The target is nitrogen regulatory protein P-II, a signalling protein that helps control nitrogen metabolism.

Target sequence: MKKLEIVVKPEKLEDLKMILDECKASGLMITNIMGYGNQKGFRQLYRGAEYQVNLLPKVKVESVVDDEAAVQIIDKVVDRINTGNYGDGKIFVYDVEDAVRIRTGERGAEAL

Starting antibody Fv: VH: EVQLVESGGGLVQPGKSLKLSCEASGFTGSSNNSHWVRQAPGRGLESVAYINKKSGLIKYADAVKGRFTVSRDNAKNLLFLQMNILKSEDTAMYYCARQQDGIYYWGQGTMVTVSS VL: DIQMTQSPSSLPASLGDRVTINCQASQDFDDEFNWYQQKPGKAPKLLIYYFDDLVDGVPSRFSGSGSGRDSSFTISSLESEDIGSYYCQQFHKDLLTFGPGTKLEIK

Computed backbone of the complex, before any changes:
Amino acid sequence: MKKLEIVVKPEKLEDLKMILDECKASGLMITNIMGYGNQKGFRQLYRGAEYQVNLLPKVKVESVVDDEAAVQIIDKVVDRINTGNYGDGKIFVYDVEDAVRIRTGERGAEAL
Amino acid sequence: EVQLVESGGGLVQPGKSLKLSCEASGFTGSSNNSHWVRQAPGRGLESVAYINKKSGLIKYADAVKGRFTVSRDNAKNLLFLQMNILKSEDTAMYYCARQQDGIYYWGQGTMVTVSS
Amino acid sequence: DIQMTQSPSSLPASLGDRVTINCQASQDFDDEFNWYQQKPGKAPKLLIYYFDDLVDGVPSRFSGSGSGRDSSFTISSLESEDIGSYYCQQFHKDLLTFGPGTKLEIK
């Protein structure tokens, strides 16, 4: 099992949700975040000097999927979310040791 | 080096169809996302359609949804715009634009005139 | 919907003048502002991307600035070949979204 942590621009959320639906991801957690990184962000002037504010709104989508679905999701995201511009985002891939459905006690892939 | 050449424009009557082509050459970059953009005579630039490299994502401007279809043939380096149910307001110079390494390159355009 | 404005819509200027064109988008987002030049009868040409990065081969008299919803485009000393229309551009729903343009003319 893999946990996918996908960070994208807010306007890409609907496209990302469509990809996840196509790959039959069963559960999504969506969080609004502020990203800090190499994207230029805002520029501000103070006493004639330019300063760059590198803190920008992003959306984080998390889902736990089986290994085959993880490959399919990554491939589609890289293909469809890629604009070639700064700030397209990143995918972090984590190994998931176990998942447990609280209602039933089911473990592993059956808990998804 | 990189080159885009549009073709297929012409004079057509309202309600008719026309298919535009754009032939690309010299592109070597990893991102080949492509657009159709139009410009009515004396007017500004208006985006028409977007298609990504593998054709998995396609977007249209509202004014052309349901009437226009963008497609591509990567083996032949061709981009297409099928224009159906043409209206007088579709009269414009049609440009293709293609990305290489974050930079968009443009063809010289093909003129479409929709008139009775 | 993203709406973009440019000011001025028409800009008469003299050779050697410093020229500034402003652009504003109706919404804040982290997409970049790009600037295009279009000479009469020609295709648009990208000059500046991501607010202030010059495309290779673009003369250094051209510059851009801004952040968020706002961008400015500047020609430090106008030359005769700079006559044409200038467009700011962002991405919206993957489409190239253009401002209405500014026509730069010699007076």
């Amino acid at each position: 099992m893999k946990k996918l942590e996908i960070v994208v621009k807010p306007e890409k959320l609907e496209d990302l949700k469509m990809i996840l639906d196509e790959c039959k991801a069963s559960g999504l957690m969506i969080t609004n975040i502020m990203g800090y990184g190499n994207q230029k962000g805002f520029r501000q002037l103070y006493r004639g000097a330019e300063y760059q504010v590198n803190l920008l709104p992003k959306v984080k989508v998390e889902s736990v999927v089986d290994d085959e679905a993880a490959v399919q999701i990554i491939d589609k995201v890289v293909d469809r979310i890629n604009t070639g511009n700064y700030g397209d985002g990143k995918i972090f891939v984590y190994d998931v040791e176990d998942a447990v459905r609280i209602r039933t006690g089911e473990r592993g892939a059956e808990a998804l | 080096e990189v080159q885009l050449v549009e073709s297929g424009g012409g004079l057509v009557q309202p309600g008719k169809s026309l298919k535009l082509s754009c032939e690309a050459s010299g592109f070597t970059g990893s991102s080949n996302n492509s657009h159709w953009v139009r410009q009515a005579p004396g007017r500004g630039l208006e985006s028409v359609a977007y298609i990504n490299k593998k054709s998995g994502l396609i977007k249209y401007a509202d004014a052309v949804k349901g009437r226009f279809t963008v497609s591509r043939d990567n083996a032949k380096n061709l981009l297409f715009l099928q224009m159906n149910i043409l209206k007088s307001e579709d009269t414009a110079m049609y440009y293709c634009a293609r990305q290489q390494d974050g930079i968009y390159y443009w063809g010289q355009g093909t003129m479409v005139t929709v008139s009775s | 919907d993203i709406q973009m404005t440019q000011s001025p819509s028409s800009l008469p200027a003299s050779l050697g003048d410093r020229v500034t064109i402003n652009c504003q988008a109706s919404q804040d987002f982290d997409d970049e502002f790009n600037w295009y030049q279009q000479k009469p009868g020609k295709a648009p040409k990208l000059l500046i991307y991501y607010f202030d990065d010059l495309v290779d081969g673009v003369p250094s008299r051209f510059s851009g600035s801004g952040s968020g919803r706002d961008s400015s485009f500047t020609i430090s000393s106008l030359e005769s070949e700079d006559i044409g229309s200038y467009y700011c551009q962002q991405f919206h729903k993957d489409l190239l979204t253009f401002g209405p343009g500014t026509k730069l003319e010699i007076k």

The site spans helical residues K12, D15 and V78 to R80, the loop from N82 to Y86, and a patch around Q39, K40 and L56. Numbering is sequential along each chain. Antibody residues are labelled heavy-chain or light-chain, and unlabelled residues are the target's. All structures and binding effects described here are computed predictions, and none is measured.

## Mutant 1

Light-chain D94H replaces an aspartate that forms a salt bridge with K12 but lies near the like-charged D15. The mutant ranks worse than the start. No reliable pose emerges, so a lost K12 pairing is only a plausible cause.

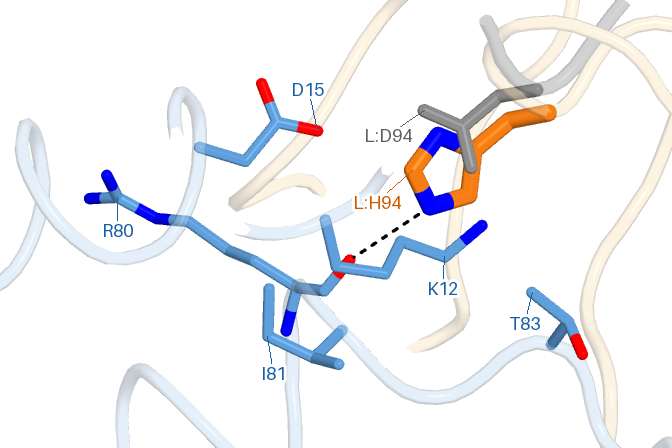
Light-chain D94H near K12, D15 and R80, with the old side chain gray, the new one orange and target residues blue. Dashes in these pictures mark polar contacts in a single prediction; the text follows the consensus of the predictions, so the two can differ.

## Mutant 2

Light-chain D30K reverses a charge that pairs with K58, at a position also touching K9, Q39 and L56. Light-chain Y50D removes a ring lying against Q39, K40 and Y86. Predicted binding is weaker. The pose is uncertain, and either charge repulsion or lost aromatic packing could be responsible.

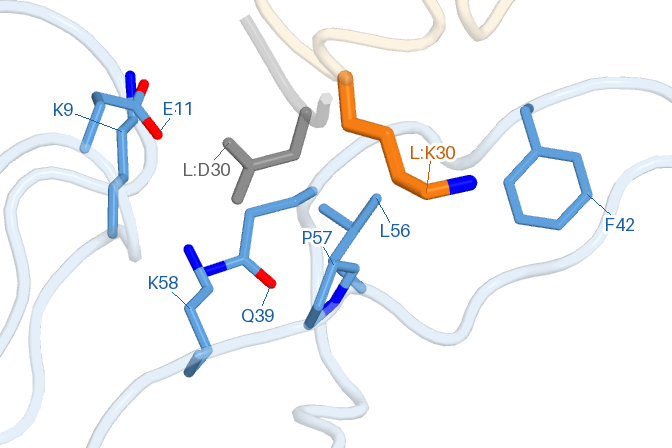
Light-chain D30K near K9, Q39, L56 and K58.

## Mutant 3

Light-chain D30G and D94G remove the aspartates paired with K58 and K12. The result is a predicted loss. Without a dependable pose, missing salt bridges cannot be told apart from added loop flexibility.

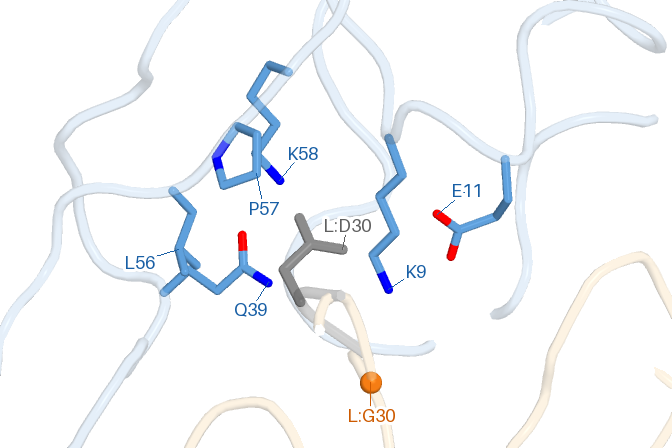
Light-chain D30G, laid onto the earlier pose, near K9, Q39 and K58.

## Mutant 4

Heavy-chain K54G removes a lysine resting on D79, while light-chain D31Y replaces an aspartate paired with K9 but close to E11. The mutant ranks better and becomes the running best.

The tyrosine lies against K9 and L56. In a shifted pose, heavy-chain N33, Y50 and N52 make new hydrogen bonds to the backbone at N82 or T83, while two earlier bonds there and a salt bridge to D15 disappear. Aromatic packing and reduced bulk near D79 may both help, but neither is isolated.

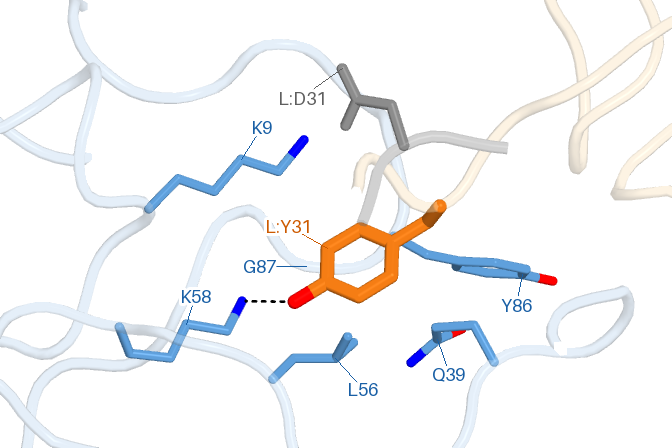
Light-chain D31Y near K9 and L56, with the old binder laid onto the new pose.

## Mutant 5

Heavy-chain G102M adds a side chain at a CDR-H3 position with no lasting target contact. Predicted affinity is essentially unchanged, and the mutation is not kept. The methionine reaches N85 and Y86, apparently without net benefit in this background.

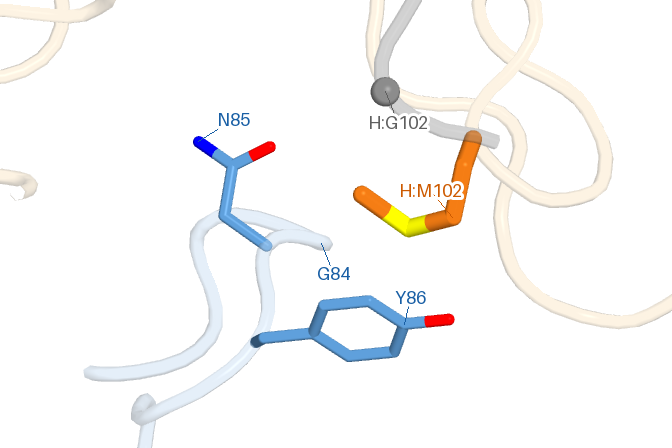
Heavy-chain G102M beside G84, N85 and Y86.

## Mutant 6

Heavy-chain L57V shortens a leucine that rests against R80 and T83. This is a poorer predicted binder. Valine retains only R80, the pose moves, and hydrogen bonds to the N82 and T83 backbone are lost. Leucine's reach probably helps seat CDR-H2.

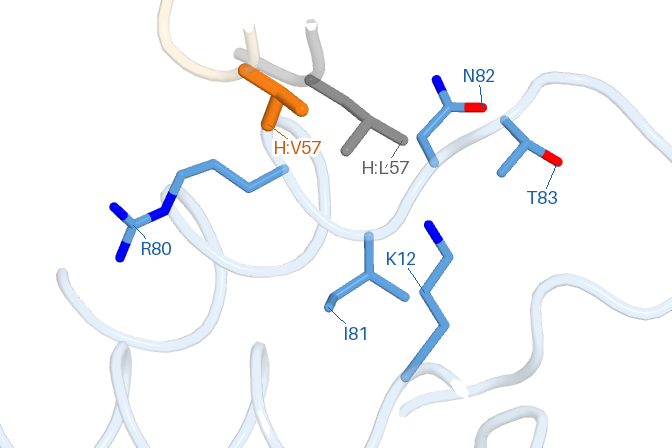
Heavy-chain L57V near R80, N82 and T83.

## Mutant 7

Light-chain Y31M replaces the ring against K9 and L56. Predicted affinity decreases. Methionine finds no stable contact, suggesting that a flexible chain covers this patch less well than a broad ring.

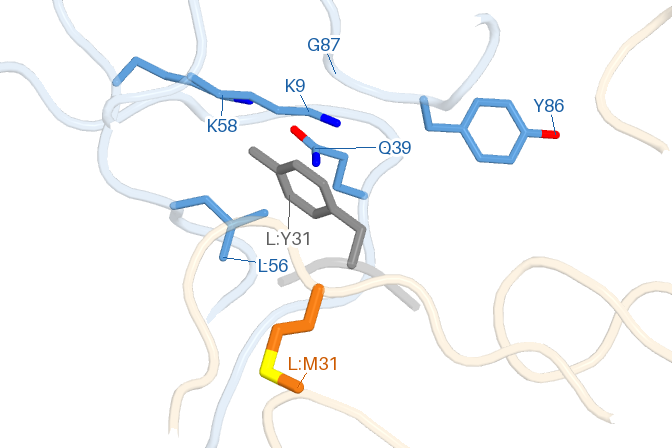
Light-chain Y31M near K9 and L56.

## Mutant 8

Heavy-chain N52S shortens a residue hydrogen-bonded to the backbone of D79 and N82, and heavy-chain S55G removes a serine that grazes D79. Predicted binding is stronger, and both mutations join the running best.

Heavy-chain S52 sits against D79 and hydrogen-bonds to it, as does the backbone of heavy-chain G54. Heavy-chain K53 now meets V78, and heavy-chain N33 bonds to N82. Together, the smaller residues may let CDR-H2 settle closer to the helix.

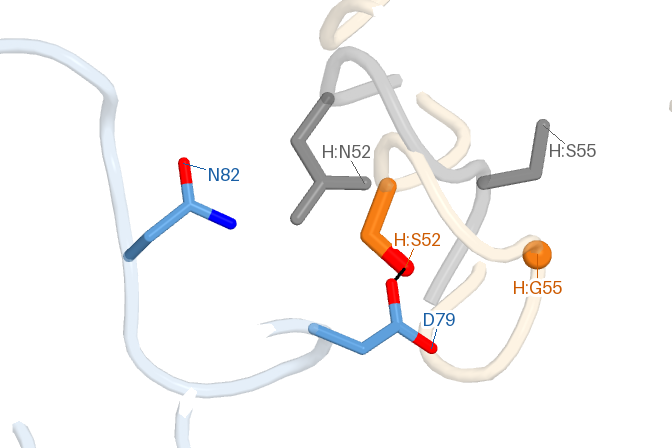
Heavy-chain N52S and S55G near D79 and N82.

## Mutant 9

Heavy-chain G54S alters a glycine whose backbone bonds to D79, and light-chain Y31V shrinks the residue touching L56. A large predicted loss follows. Valine still touches L56 and the new serine adds a bond to D79, but heavy-chain S52 loses its hold there. The serines may compete, although the missing ring could also matter.

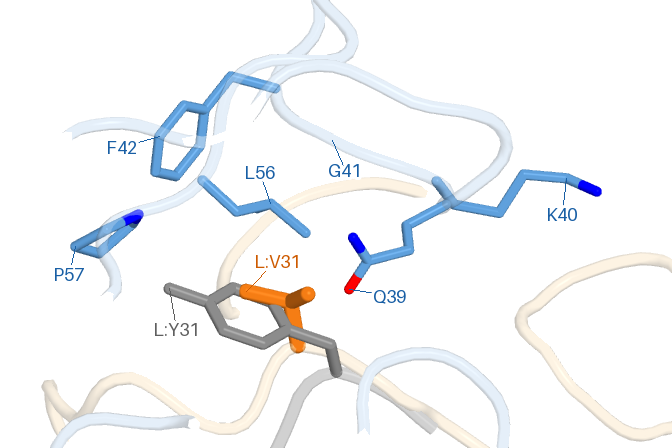
Light-chain Y31V near Q39, K40 and L56.

## Mutant 10

Heavy-chain Q99K replaces a glutamine that touches G84 and hydrogen-bonds to N85 and the T83 backbone. Heavy-chain Y104W enlarges a ring that only brushes T83. The pair ranks worse. Lysine keeps just the N85 bond, and tryptophan makes no persistent contact. An amide, able to both donate and accept hydrogen bonds, may suit this loop better, though the two effects are not separated.

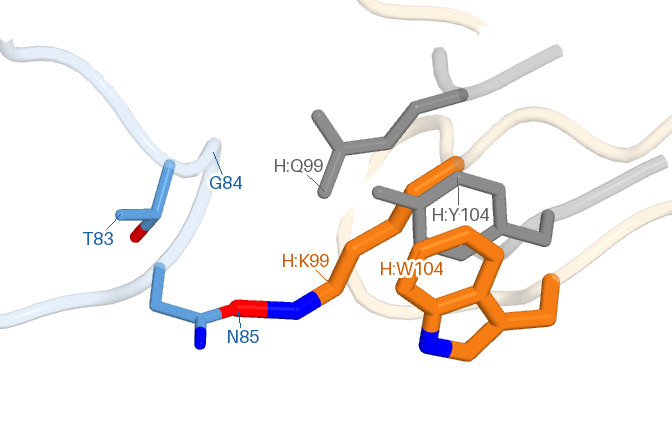
Heavy-chain Q99K and Y104W near T83, G84 and N85.

## Mutant 11

Heavy-chain G56L adds bulk where the backbone bonds to D79 and R80. Predicted affinity decreases sharply. Leucine touches K76, D79 and R80, but the backbone bond to R80 is gone. Glycine likely permits a close approach or loop shape that extra packing cannot replace.

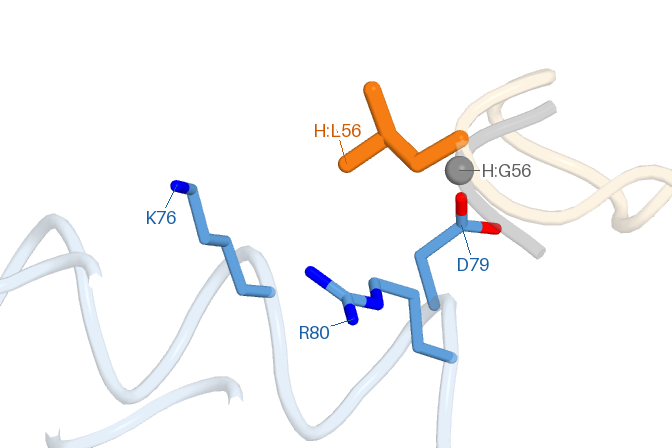
Heavy-chain G56L near K76, D79 and R80.

## Mutant 12

Heavy-chain G102M returns, now with the remodelled CDR-H2 and a glycine that lightly touches G84 and N85. It gives a predicted gain and enters the running best.

Methionine again lies against N85 and Y86. This time heavy-chain Q99 gains a bond to the G84 backbone and light-chain F91 meets T83, although light-chain Y31 leaves L56. The contrast with mutant 5 suggests that the value of this packing depends on how the neighbouring loops sit.

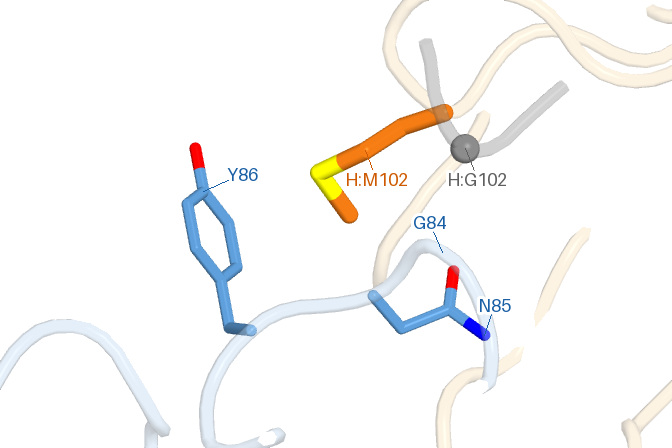
Heavy-chain G102M near G84, N85 and Y86.

## Mutant 13

Heavy-chain D101E lengthens an acidic residue that has no regular target contact. It ranks about the same and is not retained. Glutamate also finds no partner, which probably explains the indifference.

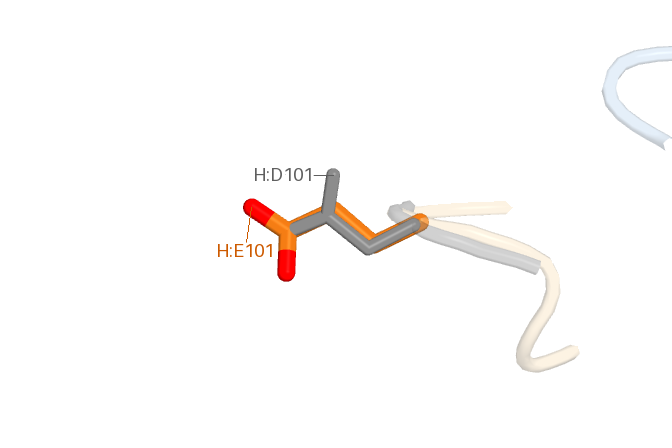
Heavy-chain D101E, with no target residue close enough to draw.

## Mutant 14

Light-chain E32S trims a glutamate that touches and hydrogen-bonds to N85. Predicted binding stays about level, so the running best stands. Serine hardly reaches N85, but new contacts elsewhere, including a salt bridge from heavy-chain K59 to D15, may compensate.

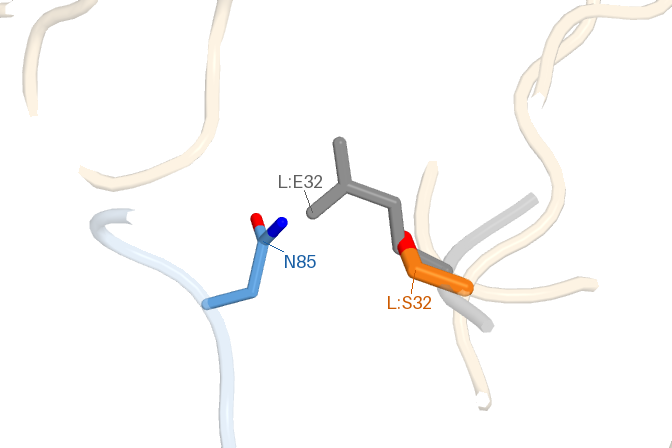
Light-chain E32S beside N85.

## Mutant 15

Heavy-chain N33L removes an amide bonded to N82, and heavy-chain G56M replaces a glycine whose backbone bonds to D79. The mutant ranks far worse. Leucine makes no sustained contact, while methionine lies against K76, D79 and R80. The resemblance to mutant 11 points to bulk beside the helix, and the lost N82 bond may add to the cost.

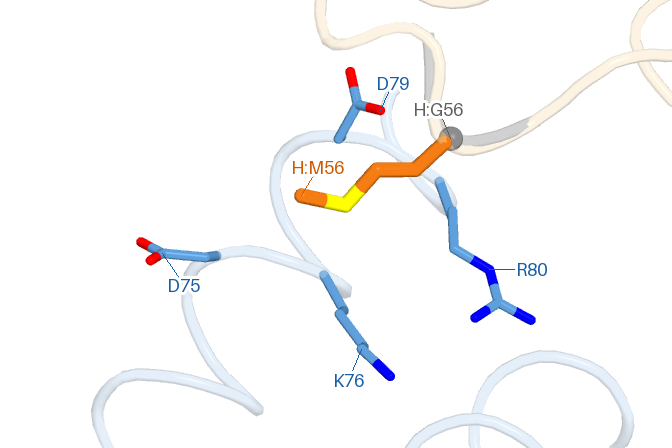
Heavy-chain G56M near K76, D79 and R80.

## Mutant 16

Heavy-chain K53L replaces the lysine against V78, alongside heavy-chain D101E at a position without steady contact. Predicted binding is much weaker. Leucine leaves V78 and only skims D79, and hydrogen bonds to N82 and G84 disappear. Since heavy-chain D101E is neutral alone, the lysine replacement is the likelier cause.

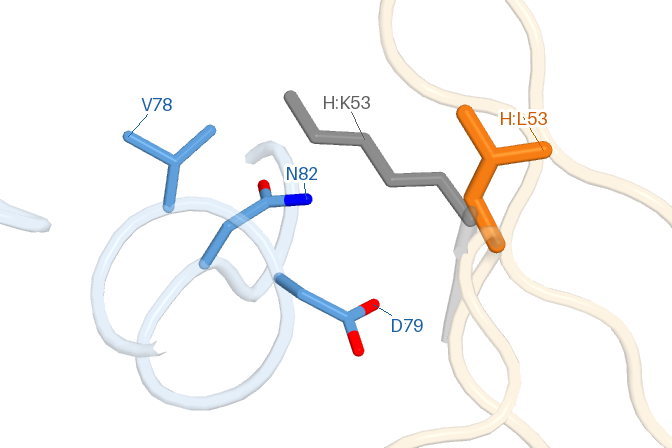
Heavy-chain K53L near V78, D79 and N82.

## Mutant 17

Heavy-chain K53L is combined with light-chain E32S, changing residues that touch V78 and N85, respectively. This is a far poorer predicted binder. Both new side chains make only marginal contact, and heavy-chain N33 again loses N82. Two large losses with individually neutral partners implicate heavy-chain K53L. Lysine's length, and perhaps its charge near D79, appears to matter.

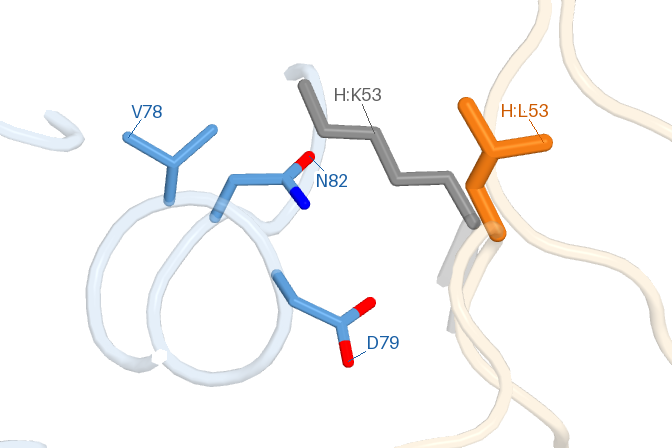
Heavy-chain K53L beside V78, D79 and N82.

## The final design

Mutant 12 is the overall best, carrying heavy-chain N52S, K54G, S55G and G102M with light-chain D31Y. It ranks far better than the start, and its interface is predicted with moderate confidence.

Final sequence: VH: EVQLVESGGGLVQPGKSLKLSCEASGFTGSSNNSHWVRQAPGRGLESVAYISKGGGLIKYADAVKGRFTVSRDNAKNLLFLQMNILKSEDTAMYYCARQQDMIYYWGQGTMVTVSS VL: DIQMTQSPSSLPASLGDRVTINCQASQDFDYEFNWYQQKPGKAPKLLIYYFDDLVDGVPSRFSGSGSGRDSSFTISSLESEDIGSYYCQQFHKDLLTFGPGTKLEIK

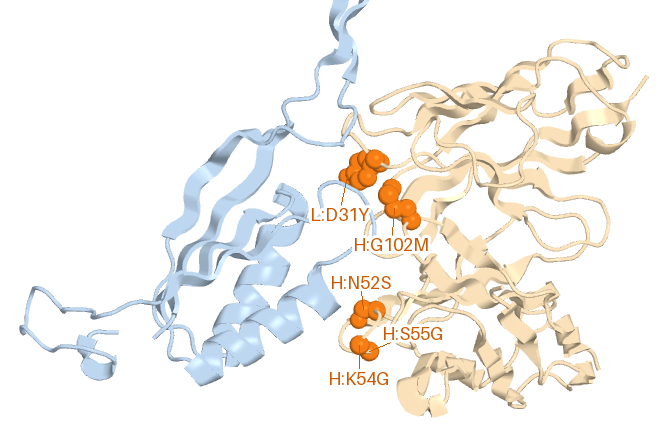
The final complex, with the target pale blue, the binder pale orange and side chains that differ from the start as orange spheres.

The predictions favor a compact CDR-H2 against the V78 to R80 helix. Heavy-chain S52 and the backbones of heavy-chain G54 and G56 hydrogen-bond to D79, flanked by the longer heavy-chain K53 on V78 and heavy-chain L57 on R80. Along the N82 to Y86 loop, they favor amides at heavy-chain 33 and 99, plus methionine at heavy-chain 102 once CDR-H2 is remodelled. The preferred light chain has tyrosines at 31 and 50 and aspartates at 30 and 94, although light-chain 30 and 50 are tested only in double mutants.

Heavy-chain 101 tolerates glutamate, and light-chain 32 tolerates serine. The predictions argue most strongly against bulk at heavy-chain 56 and leucine at heavy-chain 53, and also against shortening heavy-chain L57 or combining heavy-chain G54S with light-chain Y31V. Around D79, a close backbone fit appears to be worth more than extra side-chain contact.